Target, an S1 motif domain-containing protein from Thermosediminibacteraceae: MDELYSGLNRIRGRIIEVTERDVKIEFKGRMGMLRVPLRMLISDRHPSEGDEVELMMSYVTLINDGRS

Starting antibody Fv: VH: EVQLQQSGAELVKAGASVKLSCPASGLSDSLSSFHWVKQRPEQGLEWIGRIFPDDSDTKFDPKFQGKATITADTSSNTAYLQLSSLTSEDTAVYYCARADSSREIYWGQGTTLTVSS VL: DIQMTQSSSSFSVSLGDRVTITCKATEDIFNSLAWYQQKPGSAPRLLISGASTLQTGVPSRFSGSGSGKDYTLSITSLQTEDVATYYCQQLLRSPRTFGGGTKLEIK

This is the structural model for those sequences.
């Protein structure tokens, strides 16, 4: 467990669905999908379908060595 | 500069199918969507559907379900509209549009489709 | 699905008039609204995005306003080249419906 972080990366995506409570985001290059509550979106306006977003993310770390 | 050069006018018999194309120029980083819009003679604009080309995610207005198919080719930056089982109700101008966001939208010149009996 | 209504299908106008075109949505669209101008034989031209953001190259006599369900396009000194049909469109979510259009005609 020596390498938790090496830095943050910007992952670009777009909003493909908007509901009254959340948005569905697809990340560029088929990097995955995330459903995010509206309150977690940092924006000066309400999001619309087709709007571009970005996520700052580090490495995903597997947790399964008995520390769980 | 974004430019959409739609395919040329079509005259097609009722019952047949047609595939219209919308090659777009200008830089796209694959986050744009393509939209198709129908306008019958002297009528308003009707949104048909859209595609996000990166994963081919599509949505349609319910009244075009089963009538319209939208595809895209990311390598050529081109969207397509296929219309099946053509009737006189399908005679219209078909516009494509590229949306880079909900606030940045570029239109093609339109393709006239005439369905003959 | 969101429906968009433009209550007037046409207006008779004179050059120099102030013209106001309205558009109403069936639910809040959070300013995710575009205004288009269309002349016969041409594609729609985007005038306003985000309810109030004037597009590059659009004359400053055009303006957009509104919020919630109710939106307005204004022209403050009508010119001959402004005679056209005007459409609103909501862009909050699919299907991205248009209003029925409002045609300006010279008296």
């Amino acid at each position: 467990m020596d390498e938790l972080y090496s830095g943050l990366n910007r992952i670009r995506g777009r909003i493909i669905e908007v509901t009254e409570r959340d948005v569905k985001i697809e990340f560029k290059g088929r990097m995955g999908m995330l459903r995010v509550p509206l309150r977690m979106l940092i924006s000066d306006r309400h999001p619309s379908e087709g709007d571009e977003v970005e996520l700052m993310m580090s490495y995903v770390t597997l947790i399964n060595d008995g520390r769980s | 500069e974004v430019q959409l050069q739609q395919s040329g006018a079509e005259l097609v018999k009722a019952g047949a199918s047609v595939k219209l194309s919308c090659p777009a120029s200008g830089l796209s980083d694959s986050l744009s969507s393509f939209h198709w819009v129908k306008q019958r003679p002297e009528q308003g604009l009707e949104w048909i559907g859209r595609i996000f080309p990166d994963d081919s995610d599509t949505k349609f207005d319910p009244k075009f379900q089963g009538k319209a198919t939208i595809t895209a080719d990311t390598s050529s930056n081109t969207a397509y509209l296929q219309l099946s089982s053509l009737t006189s109700e399908d005679t219209a101008v078909y516009y494509c549009a590229r949306a880079d966001s909900s606030r940045e939208i570029y239109w093609g010149q339109g393709t006239t489709l005439t369905v003959s009996s | 699905d969101i429906q968009m209504t433009q209550s007037s299908s046409s207006f008779s106008v004179s050059l120099g008039d102030r013209v106001t075109i309205t558009c109403k949505a069936t639910e809040d669209i959070f300013n995710s609204l575009a205004w288009y101008q269309q002349k016969p034989g041409s594609a729609p031209r985007l005038l306003i995005s985000g309810a109030s953001t004037l597009q590059t190259g659009v004359p400053s006599r055009f303006s957009g306003s509104g919020s919630g369900k109710d939106y307005t396009l204004s022209i403050t000194s009508l010119q001959t080249e402004d005679v056209a049909t005007y459409y609103c469109q909501q862009l909050l979510r699919s299907p991205r419906t248009f209003g029925g259009g409002t045609k300006l005609e010279i008296k």

The site spans strand residues Arg12 to Ile16, the Glu26 to Arg30 segment, and a loop running from Arg45 through Glu49 into a strand at Gly50 to Glu52. Binder residues carry a VH or VL label and are numbered sequentially along each chain; unlabeled residues are the target's. All complexes are modeled, and all binding outcomes are predicted rather than measured.

The first design combines VH D29T, R50K and D54T. VH Asp29 pairs with Arg12, VH Arg50 with Glu49 and the Ile16 backbone, and VH Asp54 hydrogen-bonds to Gly29 and Arg30. Together, the substitutions greatly impair predicted binding. No reliable pose emerges, so the cause is uncertain, though disturbing several polar anchors at once is a plausible one.

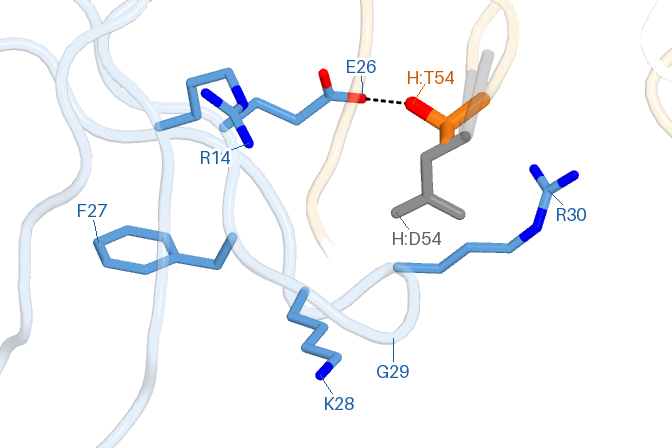
VH D54T near Gly29 and Arg30, with the old side chain gray, the new one orange and target residues blue. Throughout, dashed lines are the polar contacts of just the one model drawn; the text follows the consensus of the predictions, so the two can differ.

The next design makes VH D100L with VL F30Y and R96H. VH Asp100 grazes Gly50, VL Phe30 rests on His46, and VL Arg96 bonds to the Glu49 backbone. Relative to the starting sequence, modeled binding moves sharply downward. The binder cannot be placed with confidence, so contacts offer no explanation.

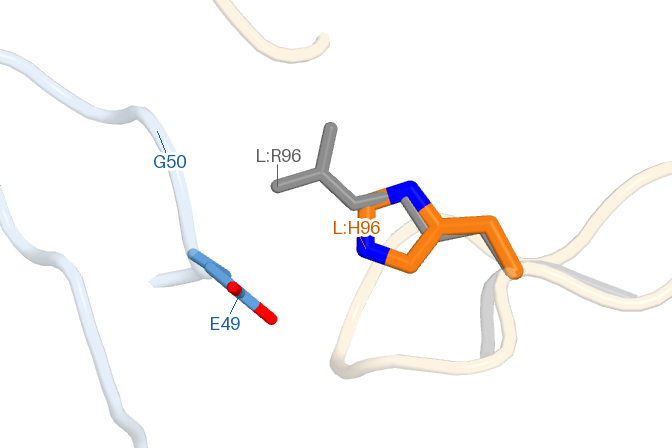
VL R96H beside Glu49 and Gly50, with the variant laid onto the earlier design's pose.

VH L31W, S32A and D54L follow. VH Leu31 lies against Arg12, Gly13, Arg14, Lys28 and Glu52, VH Ser32 has no stable partner, and VH Asp54 bonds to Gly29 and Arg30. This variant's predicted hold is stronger, and it becomes the parent sequence. VH Trp31 covers Gly13, Arg14 and Lys28, with a backbone hydrogen bond to Arg14, which VH Ala32 just reaches. VH Leu54 meets Glu26, Lys28 and Arg30, and the VH Asp100 backbone bonds to Arg14. Nonpolar packing along the carbon stems of charged side chains may outweigh the salt bridges lost by VH Asp29 and VH Asp55, though no substitution is isolated.

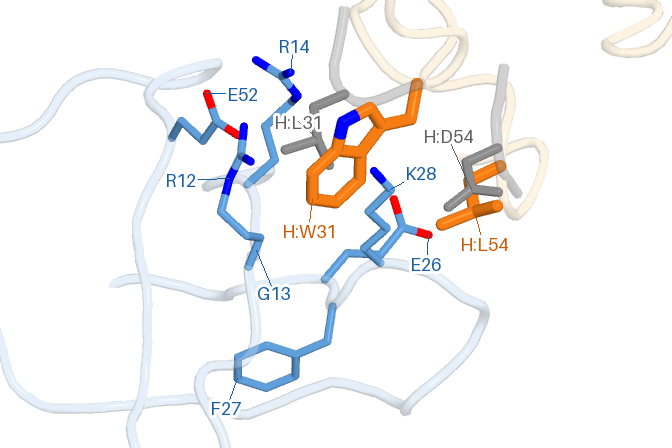
VH L31W and D54L among Gly13, Arg14, Glu26 and Lys28.

Next come VH D55T and S102G with VL S94A. VH Asp55 sits against the like-charged Glu26, VH Ser102 hydrogen-bonds to Asp51, and VL Ser94 to Glu49. The substitutions render the modeled binder less sticky. VH Thr55 gains a hydrogen bond to Glu26, but VH Gly102 lets go of Asp51 and VL Ala94 keeps only its backbone bond. Losing the serine hydroxyls, good partners for carboxylates, probably outweighs the gain.

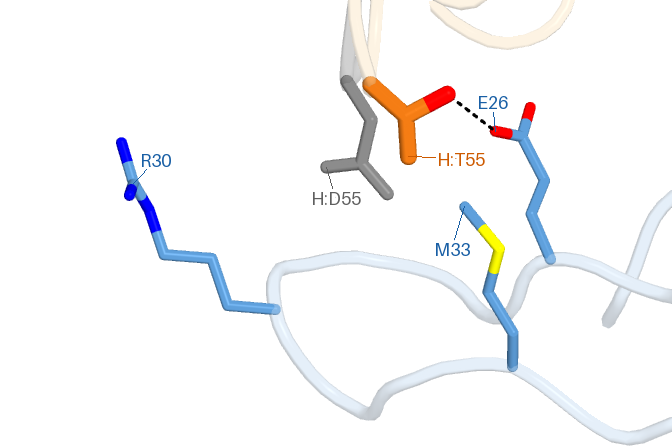
VH D55T with Glu26, Arg30 and Met33.

VH D55E and D57N change the aspartate beside Glu26 and another that brushes Ile16. The pair boosts predicted binding and is carried into the parent sequence. VH Glu55 still lies against Glu26 but forms a salt bridge with Arg30, while VH Asp29 gains one with Arg14. VH Asn57 remains marginal. Glutamate's extra reach is the likely benefit, although neither change is tested alone.

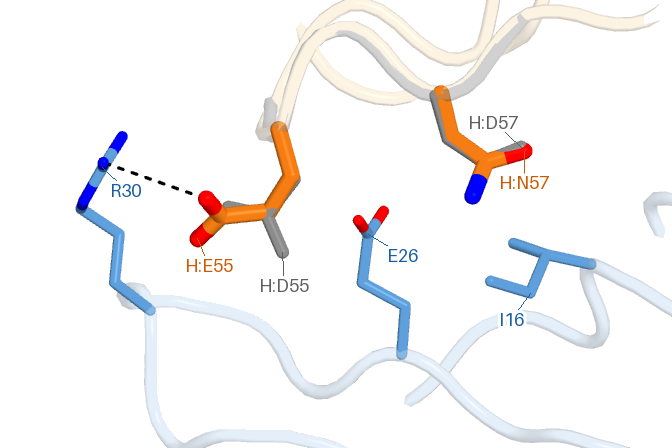
VH D55E and D57N with Ile16, Glu26 and Arg30.

Another design joins VH S33P to VL F30Y and R96H. VH Ser33 makes no lasting contact, VL Phe30 touches His46, and VL Arg96 now holds Glu49 by salt bridge, hydrogen bond and packing. Introduced together, they have little effect on predicted binding, and the parent sequence stays. VH Pro33 meets Arg14, VL Tyr30 keeps His46, and VL His96 hydrogen-bonds to Glu49, perhaps making up for the missing salt bridge.

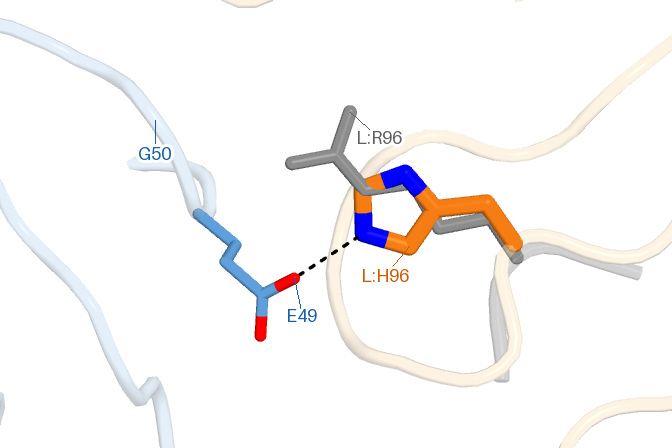
VL R96H with Glu49 and Gly50.

VH S33P and A99Q replace residues that lack consistent target contacts. Computed binding moves neither clearly up nor down. VH Pro33 again lies against Arg14, and VH Gln99 finds no partner. VH Ser102 releases Asp51, but VH Arg103 pairs with it and VH Ser101 bonds to Glu52, which suggests an even trade.

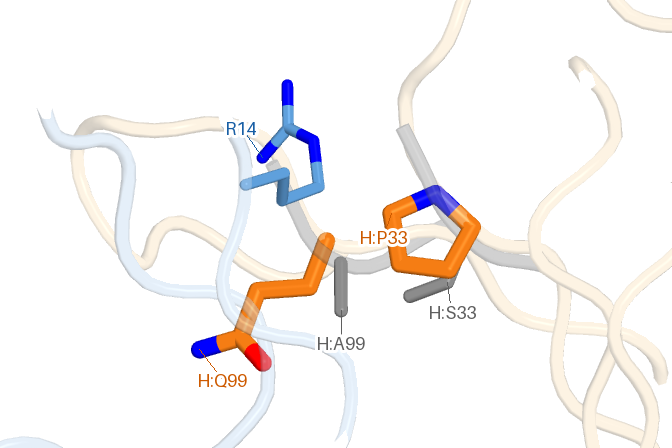
VH S33P and A99Q with Arg14.

VL F30Y and R96H are then tried by themselves, at the contacts with His46 and Glu49. The predicted hold is essentially unchanged. VL Tyr30 preserves the packing and VL His96 still hydrogen-bonds to Glu49, so the pair apparently needs no help from the proline to be tolerated.

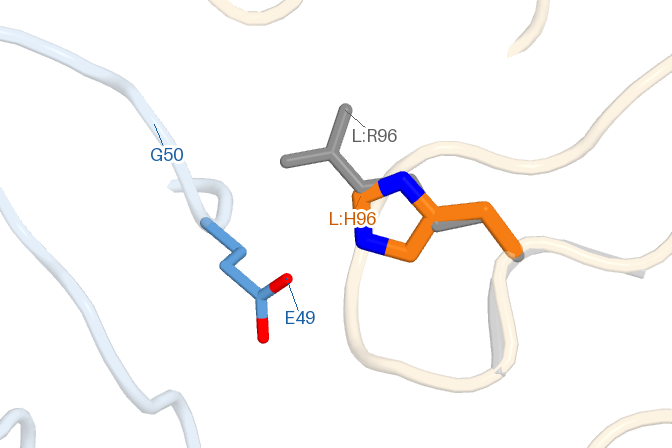
VL R96H next to Glu49 and Gly50.

VH S30D and A99Q accompany VL F30Y. Of the old residues, only VL Phe30 has a regular partner, His46. This combination leaves the binder less sticky in the prediction. VL Tyr30 retains His46, VH Gln99 stays free, and VH Asp30 skims Arg14. VH Asp29 loses its bridge to Arg14, and VH Arg50 its bond to Ile16. Because the other substitutions appear in neutral designs, the added aspartate is the main suspect, possibly unsettling its neighbor.

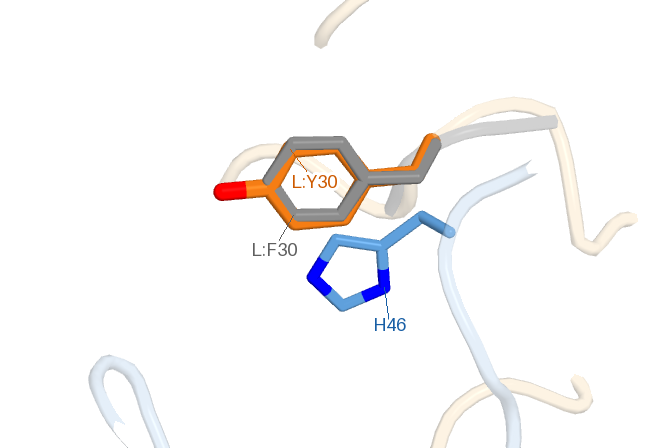
VL F30Y with His46.

The next design carries VH D100L and E104R with VL F30Y. VH Asp100 bonds to Arg14 through its backbone, VH Glu104 has no regular partner, and VL Phe30 meets His46. These changes do not appreciably alter predicted binding. VH Leu100 keeps the backbone bond, which presumably needs no particular side chain, VH Arg104 stays unengaged, and VL Tyr30 keeps His46. Each substitution from the second design has now been tolerated, so that loss may reflect the combination or the earlier parent sequence.

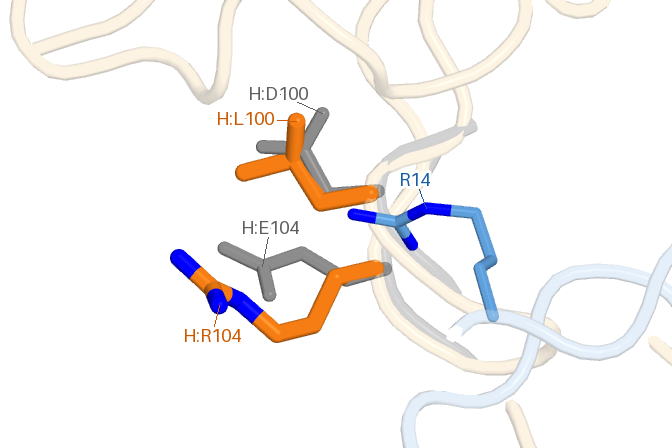
VH D100L and E104R with Arg14.

VH S33P is paired with VL R96H, replacing an unengaged serine and an arginine that bridges to Glu49. In this binder, they have no clear effect on expected binding. VH Pro33 contacts Arg14 and VL His96 bonds to Glu49, while VH Asp29 loses its Arg14 bridge. The gains and losses seem to cancel.

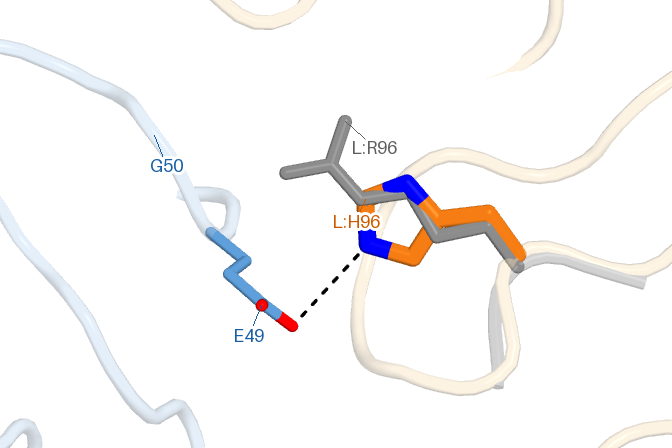
VL R96H alongside Glu49 and Gly50.

VH S102R with VL F30W and S94Y enlarges the residues facing Asp51, His46 and Glu49, respectively. Modeled binding falls far below that of the parent sequence. VH Arg102 has no stable contact, VL Trp30 stays on His46, and VL Tyr94 trades a side-chain hydrogen bond for packing against Glu49 and Gly50. The pose shifts, and VH Arg50 loses both Ile16 and Glu49. The serine positions may have too little room for such bulk.

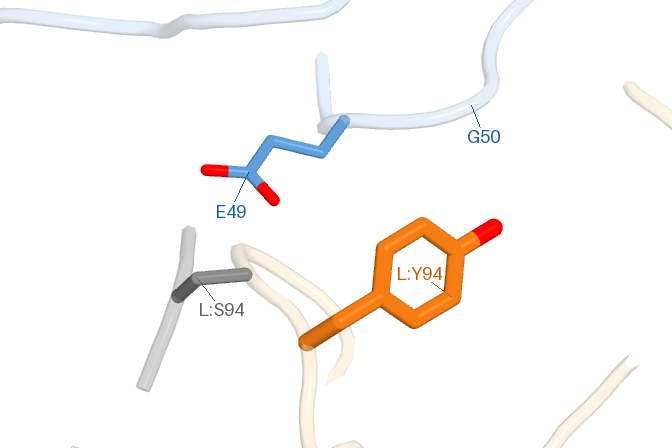
VL S94Y with Glu49 and Gly50.

VH R103A and VL L92I come next. VH Arg103 lies against the like-charged Arg45, and VL Leu92 bonds backbone to backbone with Glu49. The variant's computed hold is weaker. VL Ile92 keeps that bond and adds His46, but VH Ala103 loses contact and VH Ser102 releases Asp51. Despite its charge, the arginine may help seat its loop, though the isoleucine could share the blame.

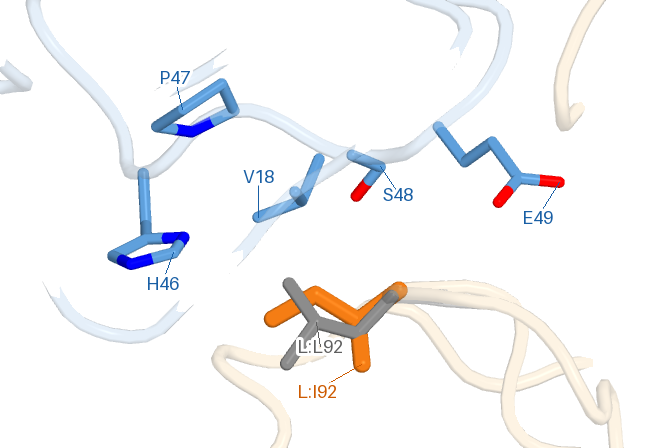
VL L92I with His46, Ser48 and Glu49.

VH R50M with VL L92F and R96Y alters residues that all contact Glu49; VH Arg50 also bonds to the Ile16 backbone. The binder is predicted to become far less sticky. VH Met50 engages nothing consistently, VL Phe92 adds packing against Val18, His46 and Ser48, and VL Tyr96 makes only a hydrogen bond to Glu49. Extra packing apparently cannot replace the arginines' charge pairing.

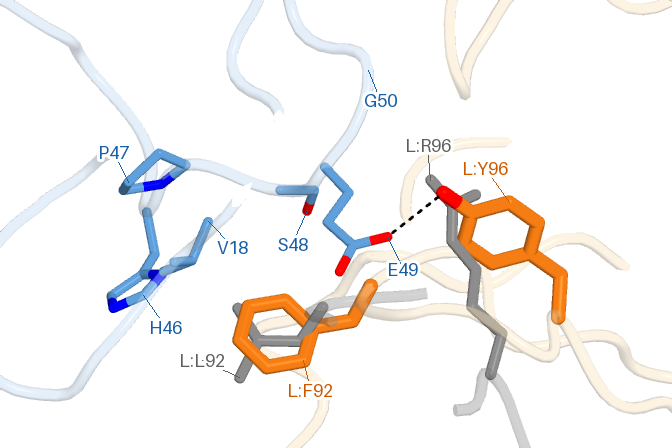
VL L92F and R96Y with Val18, His46, Ser48 and Glu49.

VH R50I and E55W are combined with VL F30S. VH Arg50 holds Ile16 and Glu49, VH Glu55 touches Glu26 and bridges to Arg30, and VL Phe30 meets His46. The set greatly reduces predicted binding. VH Ile50 scarcely reaches Glu49, VH Trp55 lies against Glu26 and Gly32, and VL Ser30 stays on His46. The lost salt bridges are a likely cause, even though VH Lys59 takes over the contacts with Ile16 and Glu49.

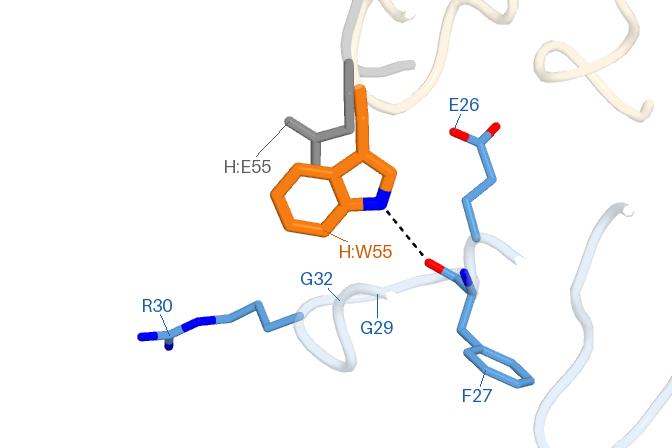
VH E55W with Glu26, Arg30 and Gly32.

The best design overall carries VH L31W, S32A, D54L, D55E and D57N: VH: EVQLQQSGAELVKAGASVKLSCPASGLSDSWASFHWVKQRPEQGLEWIGRIFPLESNTKFDPKFQGKATITADTSSNTAYLQLSSLTSEDTAVYYCARADSSREIYWGQGTTLTVSS VL: DIQMTQSSSSFSVSLGDRVTITCKATEDIFNSLAWYQQKPGSAPRLLISGASTLQTGVPSRFSGSGSGKDYTLSITSLQTEDVATYYCQQLLRSPRTFGGGTKLEIK

It is predicted to bind far better than the starting Fv, with moderate confidence in the modeled interface.

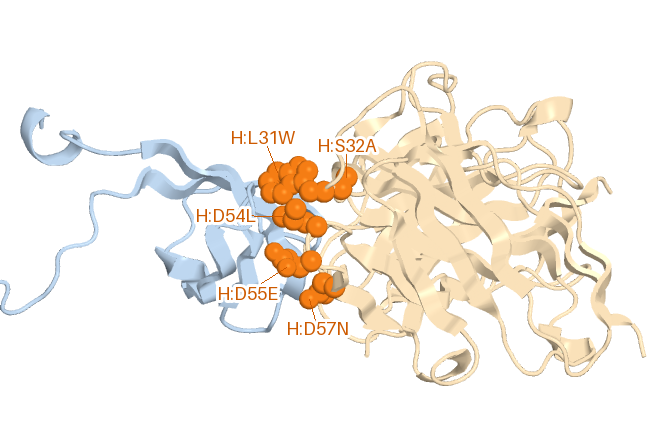
The whole final complex, with the target pale blue, the binder pale orange and side chains that differ from the start as orange spheres.

The predictions favor nonpolar packing on one side of this site and polar pairing on the other. Around Arg14, Ile16, Glu26 and Lys28, they favor large hydrophobic side chains, namely VH Trp31, VH Phe52 and VH Leu54, with VH Glu55 long enough to reach Arg30. Glu49 is best served by VH Arg50, supported by VL Ser94 and by arginine or, in the improved background, histidine at VL 96. Asp51 suits the small hydroxyl-bearing VH Ser102, with VH Arg103 kept beside it. Phenylalanine and tyrosine at VL 30 both appear to suit His46.

The predictions disfavor designs that replace VH Arg50, shrink or greatly enlarge VH Ser102 and VL Ser94, or add an acid at VH 30. Because every design changes several residues, each of these preferences remains an inference from combinations.